# Fitting a minibinder to a DUF302 protein from Niallia

A tyrosine sits on one of the target's strands, its ring offering a surface to lean on and its hydroxyl a hydrogen-bonding partner. The target is a DUF302 domain-containing protein from Niallia, possibly one domain of it, and our starting point is a 66-residue minibinder.

Target sequence: MKYPQKEFNSDLRKLIKNKEKVLTIFMKEYLKKKKPILMEVGLLLEAEFVIEGNDPFIPGYNSSISIGINESEGEPLDIHIIYIWECNCRFLGVPIGRRIPGSKITGELIDEAVEEIEQELTLFLEELVSDCL

Starting binder: RRFFRARRSGRSEVENIIQYIRMLMRKRGNSGNEAEEASIRSLLRYLAEKYPDNPEVRAFLAEVLQ

Predicted complex (target, then binder):
């Protein structure tokens, strides 16, 4: 769901922070459940909920789920990142690193529910495990 | 291997890999193990080899190799 800057209000802030809290807890539990399973087949799972920035309404802020798999000797096999909320400054529809005249500030919030996110992560892991057999 | 499955934001492969490396570096301050260090080295090598002329990669490599 995309939000123009004029919709950056307290209700949206609460929505963003609640999703971030729920997914932070979810990712801790997901990693705890999956890490030992992958370790049994010689794979090292790393996963975390990542927040970059301090204020969701300032361009450059993002929150994401970061997940990656390595071989036990440390060779990385693949990574997957799911962005939850991103606040960007755009010029002519292109994200830019700073505010300039004619630029617009917008936010994008993930549409998927926690169950759909879990399914995406599980498909990612299953594909990698299949390749290692 | 592809590292761009989360493309909803328009972020490049370089941006996604740098974010992942920064996550691993944060975690190693807490637990630090040889497998995580090896992963970081492999990803840094991947960026240097695939994106040698990318200014963001050059800046990032300079930052982390200090």
């Amino acid at each position: 769901m995309k939000y123009p800057q004029k919709e950056f209000n307290s209700d949206l802030r609460k929505l963003i922070k609640n999703k971030e809290k729920v997914l932070t807890i979810f990712m801790k539990e997901y990693l705890k459940k999956k890490k030992p399973i992958l370790m049994e087949v010689g794979l090292l799972l790393e996963a975390e909920f990542v927040i970059e920035g301090n204020d969701p309404f300032i361009p450059g802020y993002n929150s994401s789920i970061s997940i990656g798999i390595n071989e036990s000797e440390g060779e990385p096999l693949d990574i997957h990142i799911i962005y939850i909320w991103e606040c960007n400054c755009r010029f002519l529809g292109v994200p830019i690193g700073r505010r300039i005249p004619g630029s617009k500030i917008t936010g994008e919030l993930i549409d998927e529910a926690v169950e759909e996110i879990e399914q995406e992560l599980t498909l990612f892991l299953e594909e990698l495990v299949s390749d290692c057999l | 291997r592809r590292f761009f499955r989360a493309r909803r934001s328009g972020r490049s492969e370089v941006e996604n890999i740098i974010q992942y490396i920064r996550m691993l570096m944060r975690k190693r301050g807490n637990s630090g193990n040889e497998a995580e260090e090896a992963s970081i080295r492999s990803l840094l090598r991947y960026l240097a080899e695939k994106y040698p002329d990318n200014p963001e990669v050059r800046a990032f490599l300079a930052e982390v190799l200090q």

That tyrosine is the target's Tyr83, and the binder's Ser9, Arg11, Asn16 and Gln19 gather around it. The binder's first helix lies across the target's strands, while its second reaches the loop around the target's Gly74.

Every structure and binding outcome here is predicted rather than measured. Each step mutates the best binder so far, which I call the reference.

## Step 1: Phe4Leu and Ser39Ile

Phe4Leu with Ser39Ile gets a predicted verdict of inconsequential. The binder's Ser39, on the second helix, hydrogen-bonds to the target's Asn70 and the backbone of Gly74. Isoleucine gives up those bonds but rests against both residues, perhaps an even trade. In the binder's opening loop, Leu4 only grazes the target, where Phe4 has no steady contact. The reference stays.

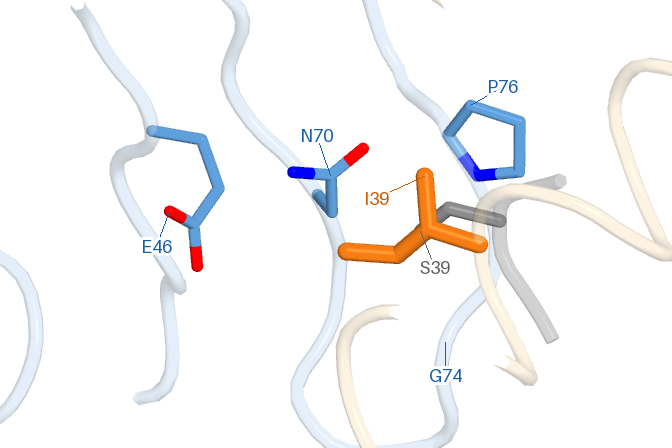
Ser39Ile, with the old side chain in gray, the new in orange, and the target's Glu46, Asn70, Gly74 and Pro76 in blue. Only one of the repeated predictions is pictured each time, with dashes for its possible hydrogen bonds; some don't hold up in repeat predictions, and the text doesn't count them.

## Step 2: Arg5Trp and Ser42Pro

I'd call Arg5Trp with Ser42Pro neutral for predicted binding. On the binder's strand, Arg5 leans on the target's His80, which the bulky tryptophan merely brushes. On the second helix, proline loses Ser42's hydrogen bond to the target's Glu75 but stays against Pro76. Small gains elsewhere may compensate, and neither mutation is kept.

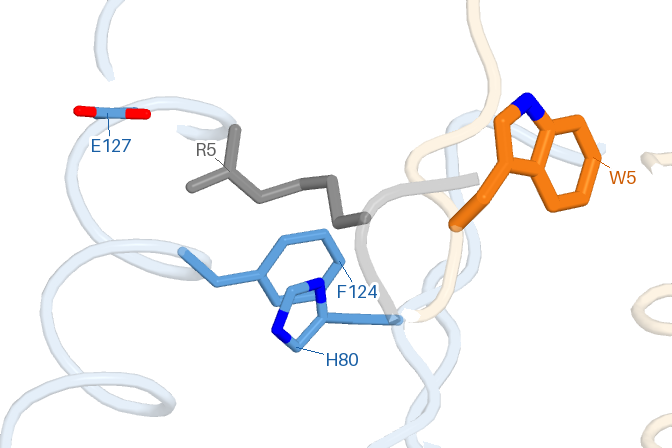
Arg5Trp, with the target's His80, Phe124 and Glu127.

## Step 3: Arg11Met

Predicted affinity following Arg11Met turns out lower. From the loop before the binder's first helix, Arg11 lies against the target's Tyr83, hydrogen-bonds to it and forms a salt bridge with Glu86. Methionine is long and flexible too, but uncharged. The variant cannot be placed reliably on the target, so blaming the lost polar contacts is an inference. Arg11 stays.

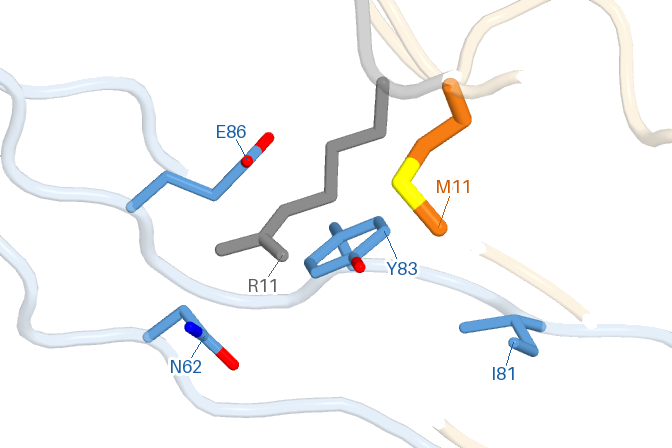
Arg11Met, with the target's Asn62, Ile81, Tyr83 and Glu86.

## Step 4: Arg2Gln, Asn16Ser and Ser39Ile

Consider Arg2Gln, Asn16Ser and Ser39Ile. Relative to the reference, computed affinity is neither raised nor lowered. Binder position 2 is peripheral with either side chain. On the first helix, serine loses Asn16's hydrogen bond to the target's Tyr83 and most of its contact with Ile81. Ile39 again trades hydrogen bonds for packing. A new salt bridge from the binder's Arg8 to the target's Glu120 may offset the losses. Nothing carries forward.

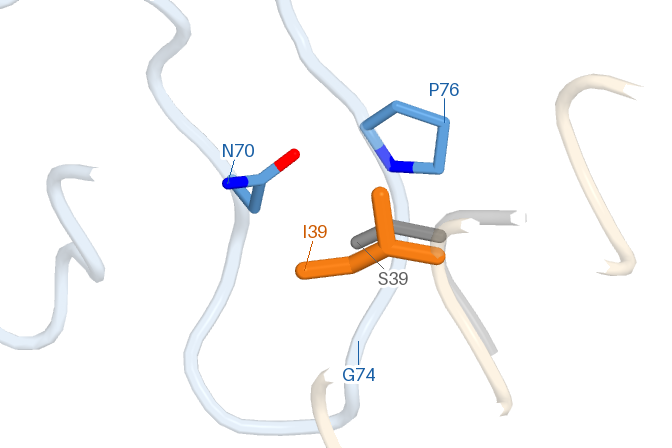
Ser39Ile, with the target's Asn70, Gly74 and Pro76.

## Step 5: Glu36Ile and Ser39Ile

Given Glu36Ile and Ser39Ile, the binder is expected to bind better. Its Glu36, on the second helix, presses against the target's Glu46, putting two negative charges together. Isoleucine keeps the contact without the repulsion, while Ile39 settles against the target's Asn70 and Gly74. The binder's Tyr20 also gains a hydrogen bond to that asparagine.

Charge relief is a tempting explanation, since Ser39Ile has appeared in two neutral variants, but Glu36Ile is never tested alone. The pair becomes the reference.

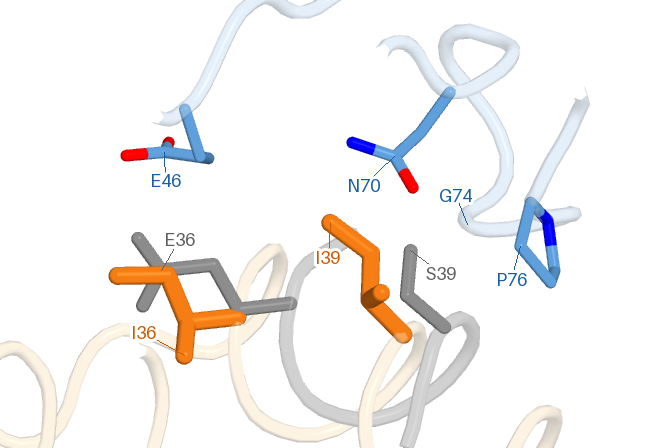
Glu36Ile and Ser39Ile, with the target's Glu46, Asn70, Gly74 and Pro76.

## Step 6: Arg11Leu

With Arg11Leu installed, the design is predicted to be an inferior binder. Leucine still touches the target's Tyr83, but the hydrogen bond to it and the salt bridge to Glu86 are gone. Together with the methionine result, this suggests that hydrophobic contact cannot replace arginine's charged tip. The reference holds.

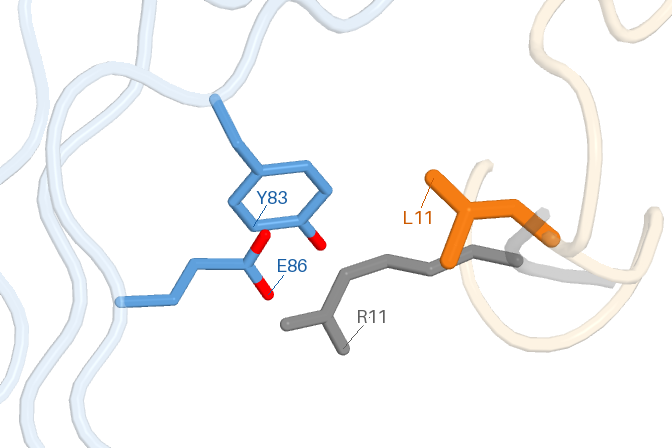
Arg11Leu, with the target's Tyr83 and Glu86.

## Step 7: Phe3Lys

Phe3Lys is computed to be inconsequential. In the reference, the binder's Phe3 only skims the target's Leu77 and Asp78. Lysine could in principle pair with that aspartate, but it too makes only glancing contact. The mutation is dropped.

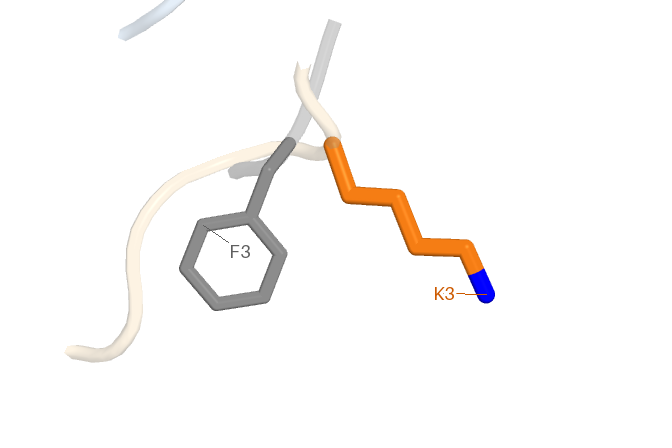
Phe3Lys, with no target residue close enough to be drawn.

## Step 8: Arg7Asn, Tyr20Leu and Lys27Val

I'd call Arg7Asn, Tyr20Leu and Lys27Val together a heavy loser for predicted binding. The binder's Arg7, on the strand, touches the target's His80 and pairs with Glu120. On the first helix, Tyr20 covers the target's Ile67, Gly68 and Ile79 and hydrogen-bonds to Asn70, while Lys27 pairs with Glu46.

The replacements remove two positive charges and an aromatic ring, and no dependable model of the complex emerges. The blame cannot be divided, and all three are discarded.

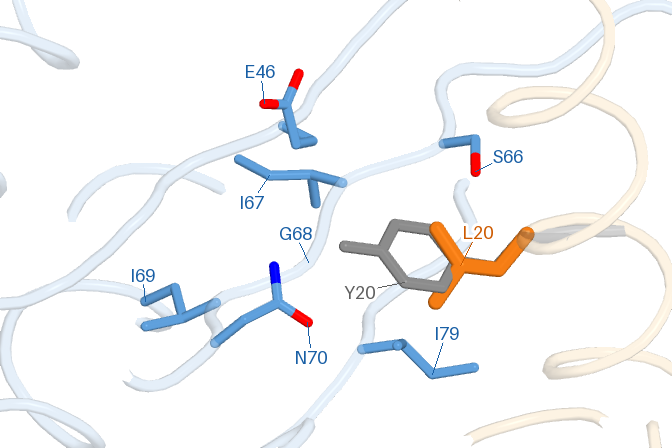
Tyr20Leu, with the variant laid onto the earlier design's pose, near the target's Ile67, Gly68, Asn70 and Ile79.

## Step 9: Arg5Gln and Ala38Gln

Modelled affinity following Arg5Gln and Ala38Gln turns out essentially unchanged. The binder's Arg5 now forms salt bridges with the target's Asp78 and Glu127 and touches Phe124, whereas glutamine holds no steady contact. On the second helix, Gln38 reaches the target's Gly74 more fully than alanine does. Either that compensates or these salt bridges contribute little in this pose. The reference stays.

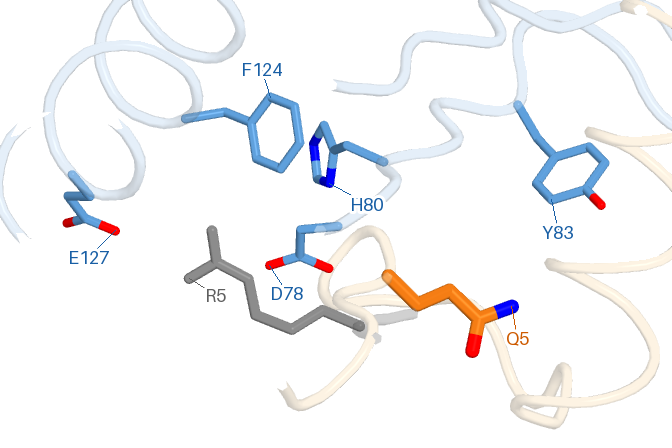
Arg5Gln, with the target's Asp78, His80, Phe124 and Glu127.

## Step 10: Phe4Leu, Ala6Val and Ala35Val

Consider Phe4Leu, Ala6Val and Ala35Val. Against the reference, predicted affinity is raised. Three binder positions with little or no contact now engage: Leu4 nestles against the target's Pro76, Leu77 and Ile79, Val6 on the strand meets Ile79, and Val35 on the second helix reaches Leu44.

These branched side chains plausibly suit the target's hydrophobic surface, and the gain comes even though the binder's Arg5 loses both salt bridges. Leu4 only grazes the target in step 1, so its fit seems to depend on context. All three are kept, with shared credit.

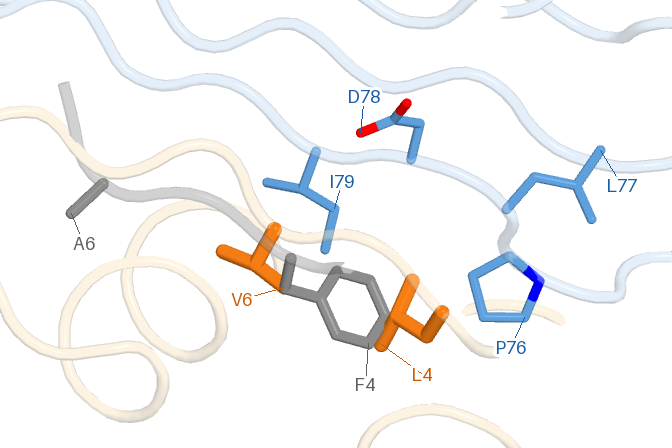
Phe4Leu and Ala6Val, with the old binder laid onto the new pose, beside the target's Pro76, Leu77, Asp78 and Ile79.

## Step 11: Gln19Ala and Ile21Ala

If the binder is given Gln19Ala and Ile21Ala, it is predicted to bind better. Both sit on the first helix. Ala19 surrenders glutamine's hydrogen bonds to the target's Ser64 and Ser66 but remains against Ile81. Position 21 has no steady contact either way, and the binder's Arg5 regains its salt bridge to the target's Asp78. A smaller residue may let the helix seat more comfortably, though the contacts don't establish that. Both alanines join the reference.

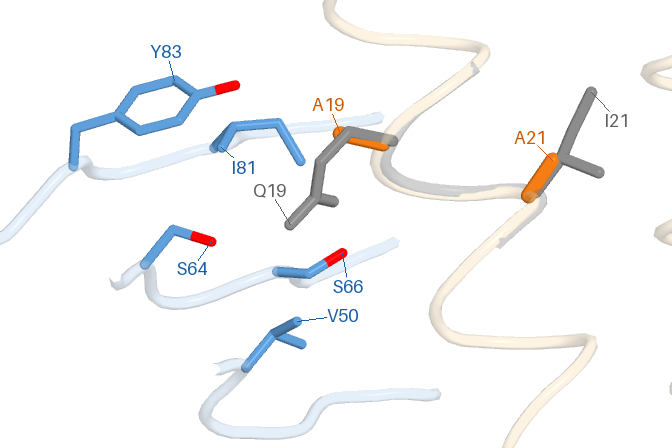
Gln19Ala and Ile21Ala, with the target's Val50, Ser64, Ser66, Ile81 and Tyr83.

## Step 12: Arg2Leu, Lys27Glu and Ala38Arg

With Arg2Leu, Lys27Glu and Ala38Arg installed, the design is modelled as an inferior binder. Leu2 loses arginine's salt bridge to the target's Asp131. Glu27 gives up lysine's pairing with the target's Glu46 and puts a negative charge near Glu48. Arg38 adds a hydrogen bond to the backbone of the target's Glu73, but the binder's Leu4 and Arg5 lose contacts around Leu77.

Taking positive charge away from these acidic patches is a plausible cause, though no mutation is isolated. None is kept.

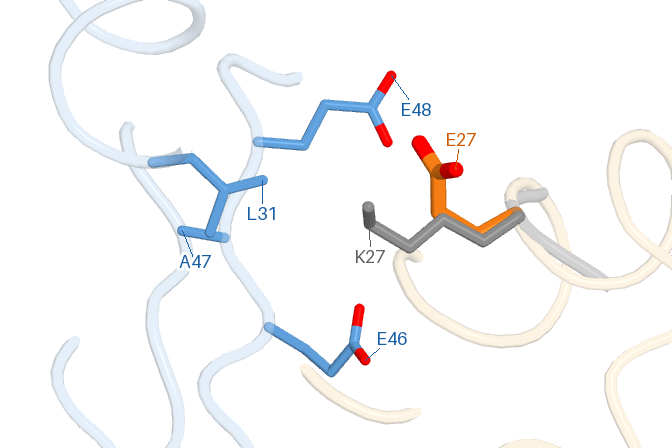
Lys27Glu, with the target's Leu31, Glu46, Ala47 and Glu48.

## Step 13: Arg8Gly

The computed verdict on Arg8Gly is beneficial. The binder's Arg8, just past the strand, has no steady partner by now, and glycine only brushes the target's Ile81. Next door, however, the binder's Arg7 gains a backbone-to-backbone hydrogen bond with that isoleucine, while losing contact with the target's Phe124. Glycine's flexibility may let the strand pairing run further before the chain turns. Gly8 is kept.

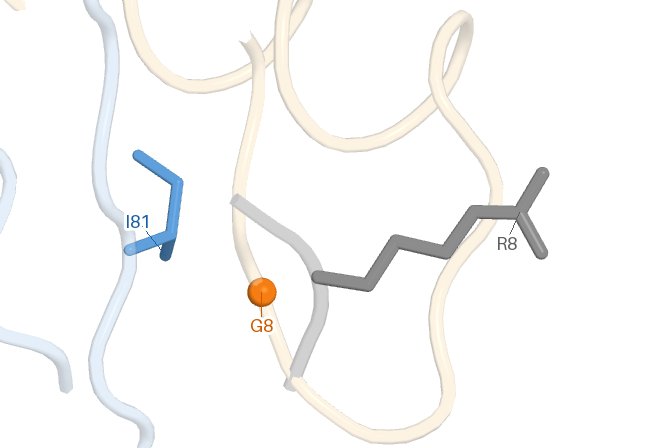
Arg8Gly, with the target's Ile81.

## Step 14: Phe3Pro

I'd call Phe3Pro a winner for predicted binding. Both side chains only skim the target's Leu77, so direct contact explains little, although the binder's neighboring Leu4 adds a contact with the target's Asp78. Proline restricts the backbone and may steady the approach to the strand, which would fit lysine's lack of effect here. Pro3 enters the reference.

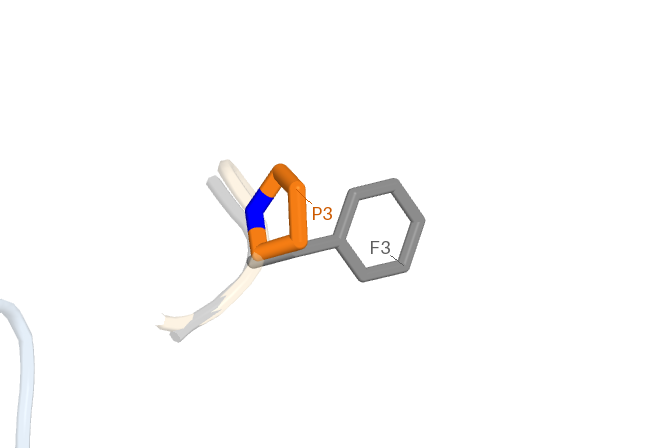
Phe3Pro, with no target residue near enough to be drawn.

## Step 15: Tyr20Phe and Lys27Arg

Predicted affinity following Tyr20Phe and Lys27Arg turns out lower. The binder's Phe20 keeps its ring over the target's Ile67, Gly68 and Ile79 and also touches Glu46, but has no hydroxyl to bond with Asn70. Arg27 pairs with the target's Glu46 and Glu48, yet also approaches its positive Lys35. The binder's Ala19 slips off the target's Ile81 as well. Either conservative swap could be responsible, and both are dropped.

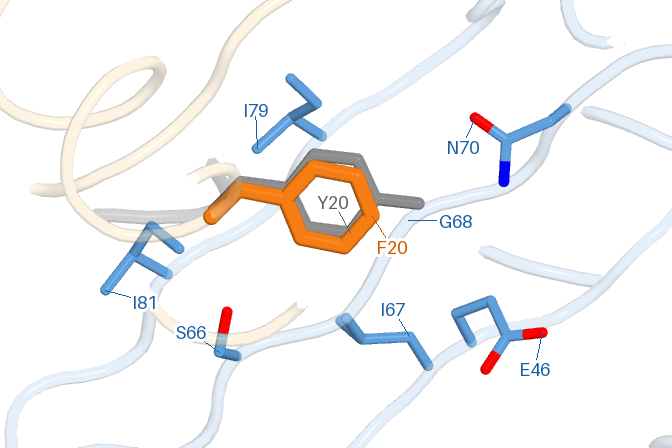
Tyr20Phe, with the target's Glu46, Ile67, Gly68, Asn70 and Ile79.

## Step 16: Arg5Tyr and Arg22Lys

Consider Arg5Tyr and Arg22Lys. Relative to the reference, expected affinity is lowered. The binder's Tyr5 preserves the backbone hydrogen bonds to the target's Leu77 and Ile79 but loses arginine's salt bridges to Asp78 and Asp131. Position 22, on the first helix, only grazes the target's Glu52 either way.

The lost charge is the likelier cause. Replacing Arg5 is tolerated in steps 2 and 9, so it may matter only now that the strand pairs with the target. The reference stands.

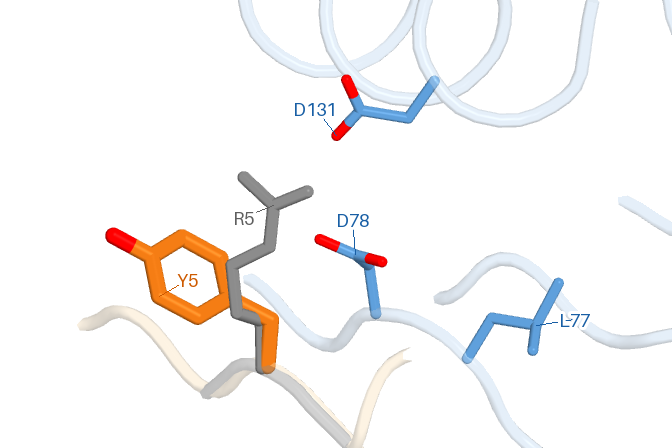
Arg5Tyr, with the target's Leu77, Asp78 and Asp131.

## Step 17: Arg5Leu, Arg11Tyr and Tyr20Phe

Given Arg5Leu, Arg11Tyr and Tyr20Phe, the binder is predicted to bind far worse. Leu5 retains the backbone pairing but neither salt bridge. Tyr11 lies against the target's Tyr83 and hydrogen-bonds to Glu86, without arginine's charge. Phe20 again lacks the bond to the target's Asn70, and the binder's Ala19 and Met23 each lose a contact. Several polar losses probably add up, and nothing is kept.

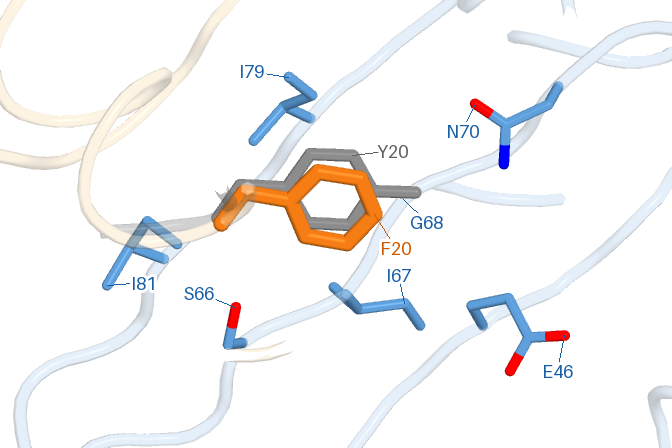
Tyr20Phe, with the target's Ser66, Ile67, Gly68, Asn70 and Ile79.

## What this target wants

The best design is the one from step 14, predicted to bind far better than the start, with a confidently modelled interface. It carries Phe3Pro, Phe4Leu, Ala6Val, Arg8Gly, Gln19Ala, Ile21Ala, Ala35Val, Glu36Ile and Ser39Ile.

Final binder: RRPLRVRGSGRSEVENIIAYARMLMRKRGNSGNEVIEAIIRSLLRYLAEKYPDNPEVRAFLAEVLQ

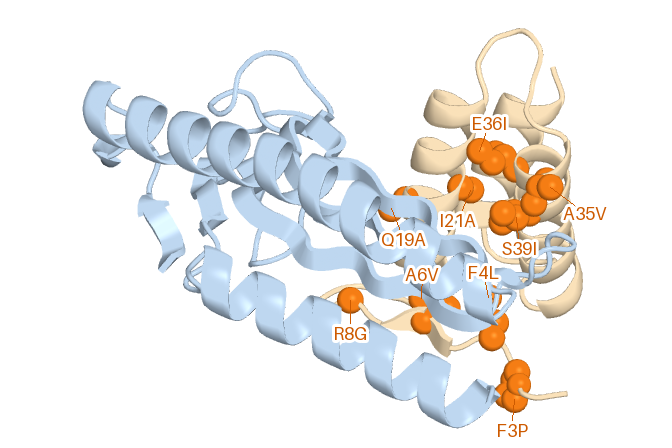
The final complex, with the target in pale blue, the binder in pale orange and side chains that differ from the start as orange spheres.

The predictions favor a binder strand whose residues 5 and 7 pair, backbone to backbone, with the target's Leu77, Ile79 and Ile81, flanked by proline at binder position 3 and glycine at 8. They favor branched hydrophobic side chains at binder positions 4 and 6 near the target's Ile79, and at 35, 36 and 39 against its Leu44, Glu46 and Asn70, though these gains come in groups.

On the binder's first helix, the favored arrangement has a small residue at 19, Met23 spread across the target's strands, and Tyr20 lying over the target's Gly68 with its hydroxyl reaching Asn70.

Positive charge is favored where it meets an acid. The clearest case is the binder's Arg11, beside the target's Tyr83 and Glu86. Evidence from combined mutations also supports the binder's Arg5 near the target's Asp78 and Asp131, and the binder's Lys27 near the target's Glu46. The predictions argue against neutralizing those positions, removing Tyr20's hydroxyl, or facing the target's Glu46 and Glu48 with another acid.